# Tuning a nanobody against a UPF0310 protein

An aspartate in a surface loop gives this site its character, offering a negative charge next to a strand and a helix. It belongs to the UPF0310 protein KC708_14295 from an Anaerolineae bacterium, and the binder is a 126-residue nanobody.

Target sequence: MSRYWIGIASSNHVAIGVEGGFCQLGHGKHTPVMRLKPDDWLIYYAPRTQLKGGDKVQSFVAIGQILEGEPYQHAQTEQFTPWRRDVNYLDAETAPIRPLLHILNCIHDPQHWGMQFRRSLFEIDQHDFEIIADAMNVSEAVEPQAG

Starting nanobody: QVQLVESGGGLVQAGDSLRLSCAASGRTSSIAGMGWFRQALGKEREFVAVIGWVSGRTYYTDSVKGRFTISRDNAKNTVYLQMNSLKPEDTAVYYCARIRGNIARVLRGDTSYAYWGQGTQVTVSS

All structures here are computer models, and their effects on binding are predicted rather than measured. Numbering is sequential along each chain and follows no antibody scheme.

The aspartate is target D91. At the start, the nanobody's CDR1 and CDR3 meet around it, while CDR2 lies against the target helix carrying A15 and E19. Each mutant is compared with the template, meaning the best design so far.

## 1. R98P

Binder R98, in CDR3, forms a salt bridge with target D91. Replacing it with proline is predicted to be deleterious, and the mutant finds no reliable docking position. Proline removes the positive charge and restricts the backbone, either of which could be responsible. R98 stays.

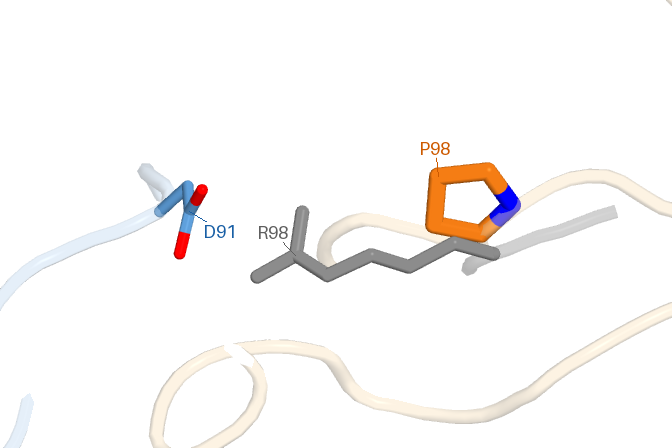
R98P beside target D91, with the old side chain in gray, the new one in orange and the target in blue. Dashes in these pictures mark polar contacts in a single prediction; the text counts only contacts that most of the models share.

## 2. N102Q

In CDR3, N102 makes backbone-to-backbone hydrogen bonds with target V18 and E19 and rests on G21. With glutamine here, predicted affinity decreases and the modelled complex becomes uncertain. The amide is the same but reaches one carbon farther, which may be awkward where the backbones lie so close. The template keeps N102.

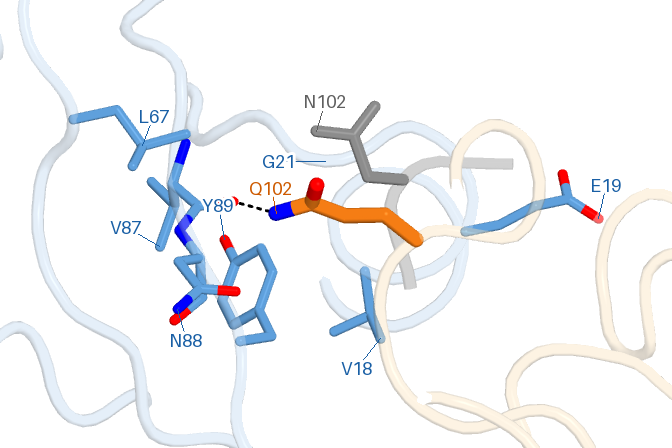
N102Q among target residues including V18, E19 and G21.

## 3. R100Y

R100, also in CDR3, hydrogen bonds to target N88 and the backbone of Y89, and lies against D91. Tyrosine is expected to enhance affinity greatly. Y100 gives up those bonds and packs on target L90 and D91, while binder S29 gains a hydrogen bond to D91. A broad ring probably covers this stretch of loop better than a flexible charged chain. R100Y enters the template.

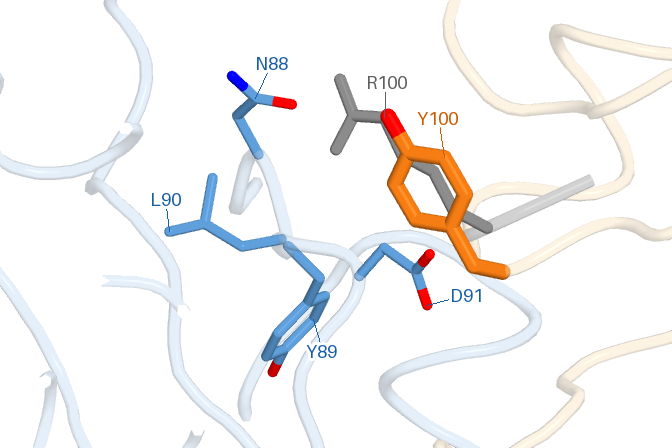
R100Y with target N88, Y89, L90 and D91.

## 4. S55T

S55 in CDR2 hydrogen bonds to target E19 through both backbone and side chain. Threonine is predicted to be neutral. It keeps the side-chain bond and adds packing on target I16 and E19, but loses the backbone bond, so the changes may cancel. Serine is retained.

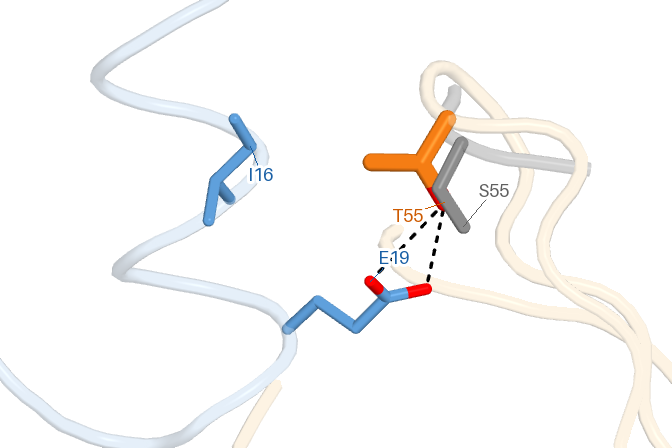
S55T next to target I16 and E19.

## 5. S30R

In the current template, S30 of CDR1 only grazes target D91 and A92. The arginine mutant is a far poorer predicted binder, with no dependable binding mode. Acidic target residues are close by, but so is the nonpolar V61, and a long charged chain may not fit this recess. The substitution is dropped.

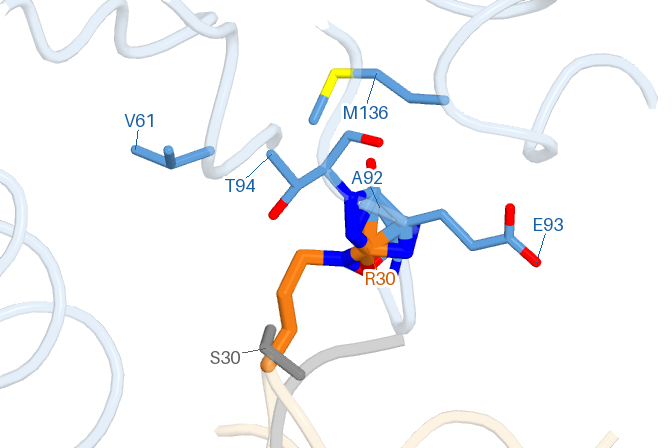
S30R near target V61, A92, E93 and T94.

## 6. T28R

T28, another CDR1 residue, brushes target E93. On substitution with arginine, predicted affinity increases. R28 makes no persistent contact with the target, so the contacts do not explain the gain, though general attraction to the acidic loop is conceivable. The template takes up T28R.

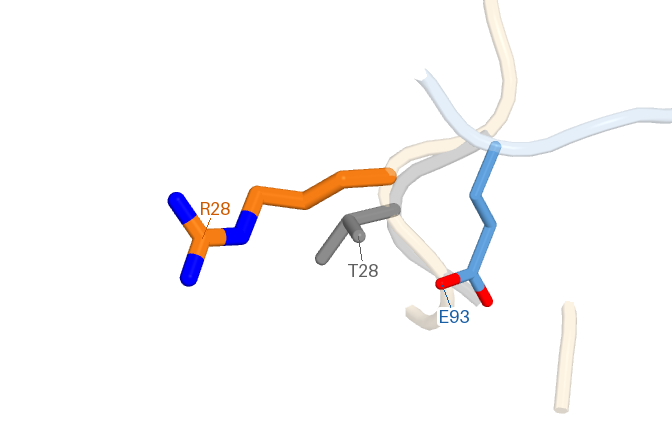
T28R and target E93.

## 7. G101I

G101 in CDR3 makes only glancing contact with target V18 and E19. Isoleucine is predicted to be strongly deleterious, and no convincing complex emerges. Its side chain branches right beside the backbone, which may crowd the interface or disfavor the loop's conformation. Glycine remains.

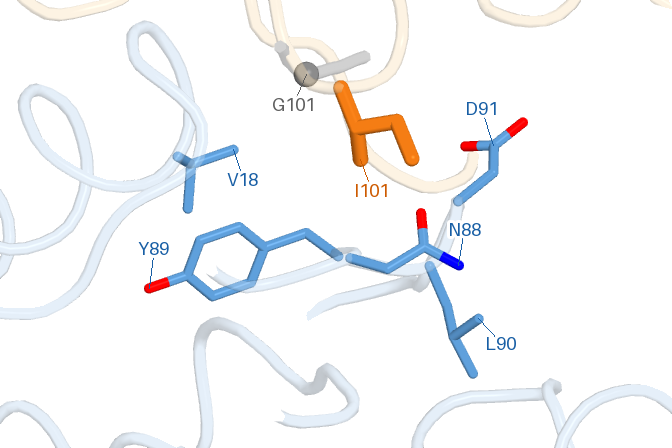
G101I with target V18 and the stretch from N88 to D91.

## 8. S30V and Y59D

Binder S30 lightly touches target V61 and A92, and Y59 in CDR2 skims E19. Together, valine and aspartate at these positions are expected to reduce affinity sharply.

V30 packs on target V18 and V61, while D59 has no lasting contact. Binder A32 gains packing on V18 and E19, and R98 regains its bridge to D91, but the S29 bond to D91 and the N102 backbone bond to E19 disappear. Placing an acid near target E19 could be costly, although the two effects cannot be separated. Neither substitution is kept.

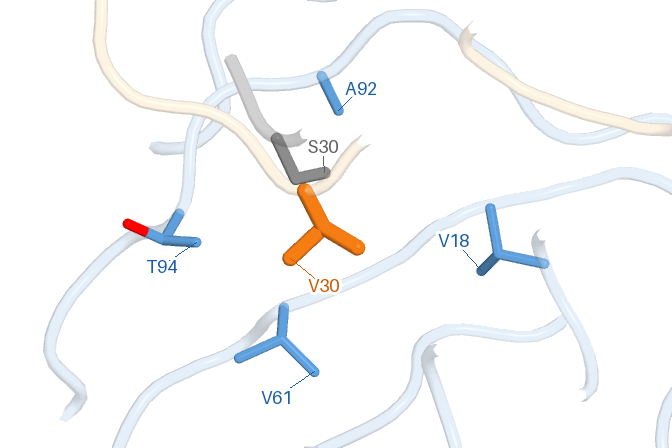
S30V with target V18, V61, A92 and T94.

## 9. G101N

Binder G101, still barely in reach of target V18 and E19, now becomes asparagine. This mutant is a better predicted binder. N101 packs on target Y89. Elsewhere, binder A32 settles on V18, V54 reaches N12 and R98 bridges to D91, while S29 loses its bond to D91.

Asparagine is smaller than isoleucine and tolerates many backbone angles that otherwise suit glycine, so it may add contact without straining the loop. G101N joins the template.

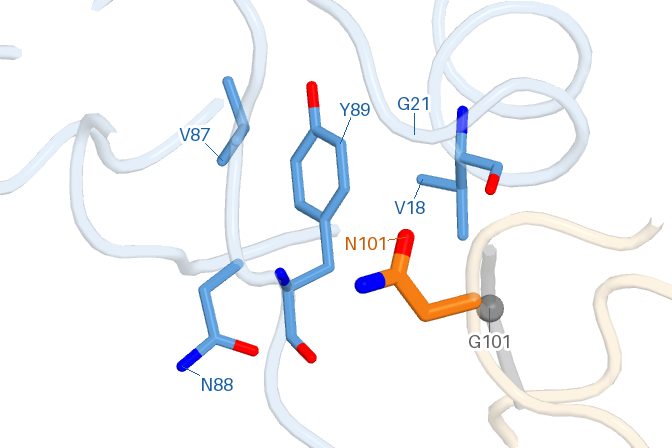
G101N with target V18, G21, V87, N88 and Y89.

## 10. R27E and Y113F

R27 in CDR1 has only a faint contact with target E93 at this stage, while Y113 in CDR3 packs on and hydrogen bonds to target N88. With glutamate and phenylalanine in their places, predicted affinity decreases.

E27 puts a negative charge near E93, and F113 keeps the packing but lacks the bonding hydroxyl. Binder N101 gains hydrogen bonds to target N88 and the Y89 backbone, while V54 leaves N12. Repulsion, the missing hydroxyl or both could account for the loss. The template is unchanged.

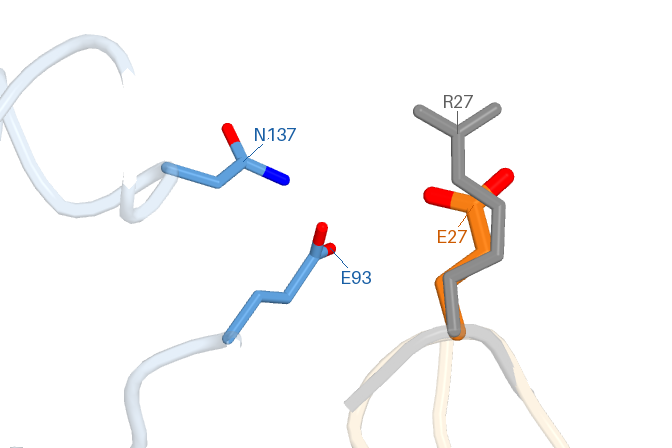
R27E near target E93 and N137.

## 11. S30I and V54A

Binder S30 now lies against target D91 and hydrogen bonds to the A92 backbone, and V54 in CDR2 packs on target N12 and A15. The combination of isoleucine at 30 and alanine at 54 is predicted to be beneficial.

I30 nestles among target V14, A15, V18 and V61, and A54 keeps only the A15 contact. Binder R27 gains a salt bridge and a hydrogen bond with D91, and the R28 backbone pairs with that of T94, although N102 loses its bond to E19. Burying a hydrophobic patch is a plausible explanation, but neither substitution is tested alone, and valine reached part of this patch in mutant 8, which fared poorly. Both substitutions are carried forward.

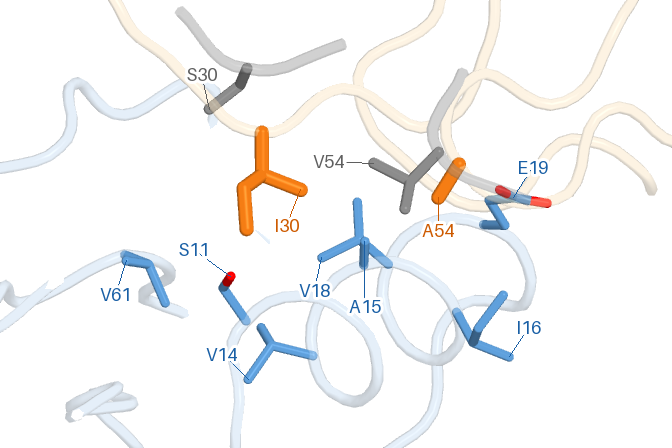
S30I and V54A with target residues including V14, A15, V18 and V61.

## 12. N102P

Binder N102 now bonds backbone to backbone with target V18 and packs on G20 and G21. Proline here brings a large decrease in predicted affinity. It still touches both glycines, and binder A54 gains contact with I16, but the V18 bond is gone, as is a hydrogen bond from binder Y115 to D91. Proline's rigid ring and missing amide hydrogen probably prevent the backbone pairing. Asparagine stays.

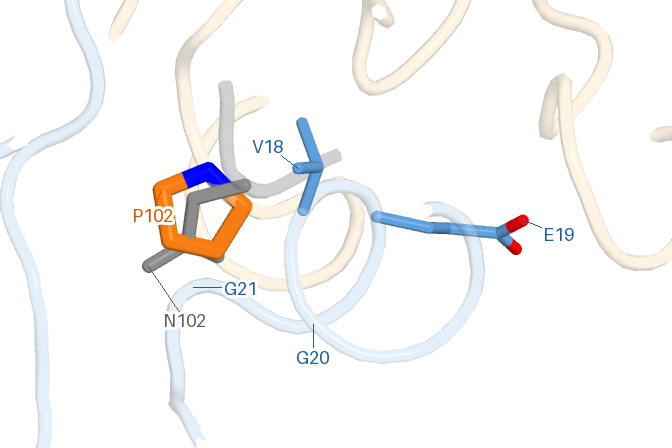
N102P against target V18, E19, G20 and G21.

## 13. N102G

The same asparagine, bonded to target V18 and resting on G20 and G21, is changed to glycine. Predicted affinity is essentially unchanged. G102 loses the packing but keeps the backbone bond. Binder N101 gains contacts with N88 and Y89, and A54 with I16, while Y113 loses its bond to N88.

Alongside the glutamine and proline results, this suggests that position 102 needs a compact residue with a backbone free to pair. N102 is retained.

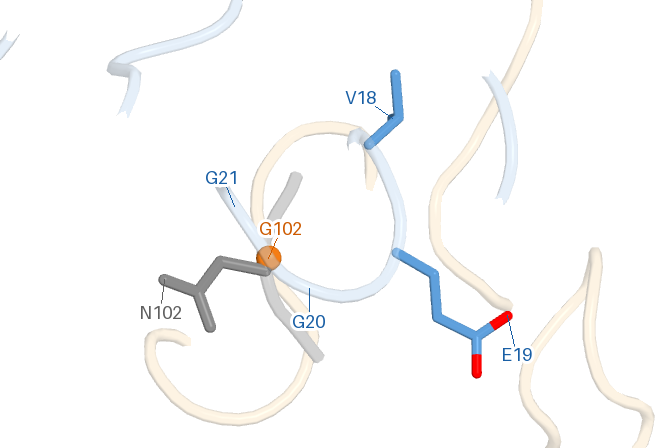
N102G against target V18, E19, G20 and G21.

## 14. G52D

G52 in CDR2 sits just within reach of target E19. Aspartate is expected to reduce affinity severely, and the mutant cannot be placed on the target with confidence. It likely brings both bulk and a repelling charge into a narrow space beside the glutamate. The template keeps its glycine.

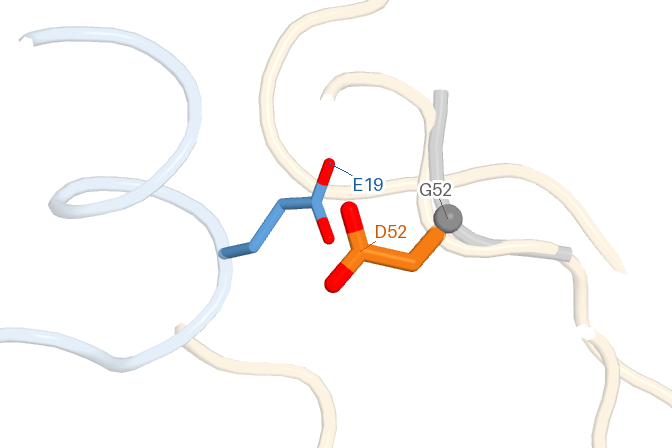
G52D laid onto the template's pose, beside target E19.

## 15. R28T

Binder R28 now meets the target through a backbone hydrogen bond with T94. Returning it to threonine is predicted to be neutral. T28 makes the same bond, while binder S29 gains one to the A92 backbone and Y115 loses its bond to D91. Arginine's earlier advantage seems to depend on context, since this backbone contact does not require it. R28 stays in the template.

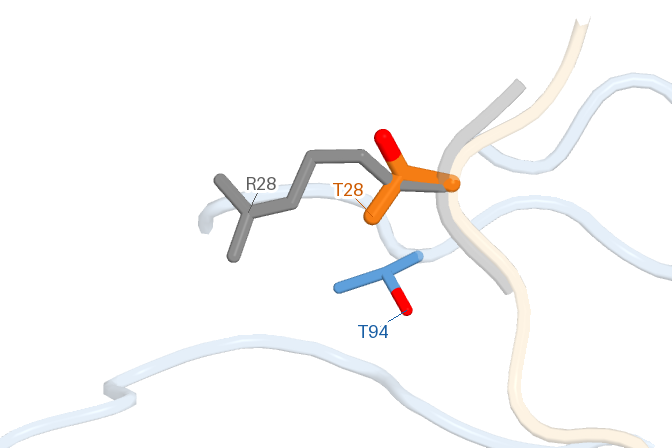
R28T beside target T94.

## 16. A32W

A32 in CDR1 packs on target V18 and E19. Tryptophan makes a much poorer predicted binder. W32 touches A15 and V18, and binder I30 reaches T94, but R27 loses its hold on E93 and R28 its bond to T94. The large ring probably shifts CDR1 out of position. Alanine is kept.

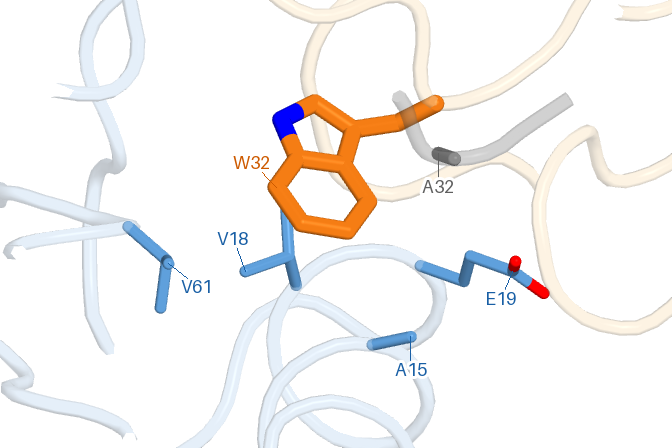
A32W with target A15, V18, E19 and V61.

## 17. Y100F

Binder Y100 packs on target L90 and D91. Removing its hydroxyl to give phenylalanine leaves predicted affinity about the same. F100 packs on the same residues, though binder S55 loses its backbone bond to E19. The ring therefore appears to be what matters, and Y100 remains.

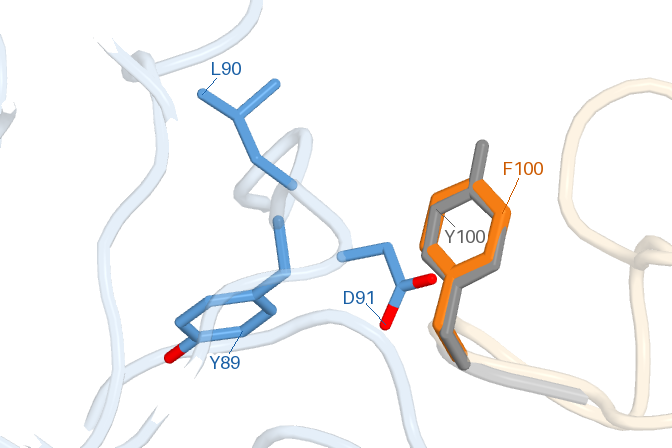
Y100F with target Y89, L90 and D91.

## What the target favors

The best design is mutant 11, which carries T28R, S30I, V54A, R100Y and G101N. It is a far better predicted binder than the starting nanobody, and its interface is modelled with confidence.

Final nanobody: QVQLVESGGGLVQAGDSLRLSCAASGRRSIIAGMGWFRQALGKEREFVAVIGWASGRTYYTDSVKGRFTISRDNAKNTVYLQMNSLKPEDTAVYYCARIYNNIARVLRGDTSYAYWGQGTQVTVSS

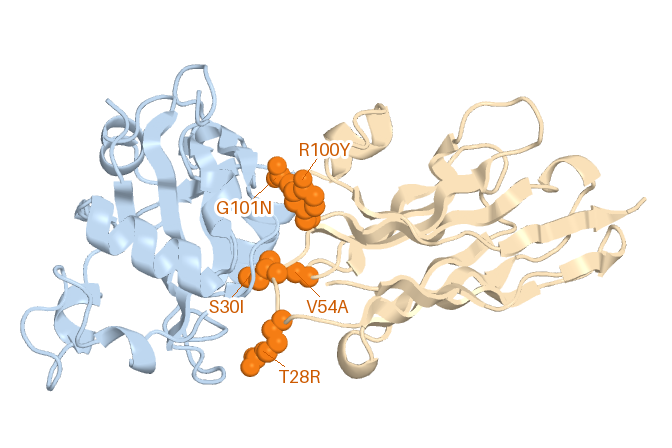
The final complex, with the target in pale blue, the binder in pale orange and the side chains that differ from the start as orange spheres.

Along the target's acidic loop, the predictions favor an aromatic ring at binder position 100, lying over L90 and D91. Tyrosine and phenylalanine serve about equally. Around it, binder R98 and R27 pair with D91, R27 also reaches E93, and Y115 hydrogen bonds to D91. On the adjoining strand, the favored design has N101 against target Y89 and Y113 bonded to N88.

At the target helix, the predictions favor a close fit: small residues at binder positions 32 and 52, a hydroxyl at 55 for E19, and asparagine or glycine at 102, where the backbones of 102 and 103 pair with V18 and E19. Isoleucine at 30 covers the patch of target V14, A15, V18 and V61, although its predicted benefit is seen only together with alanine at 54.

The models argue against proline at 98 or 102, glutamine at 102, isoleucine at 101, arginine at 30 and tryptophan at 32. They also disfavor new acidic residues near target E19 or E93, most clearly at binder position 52.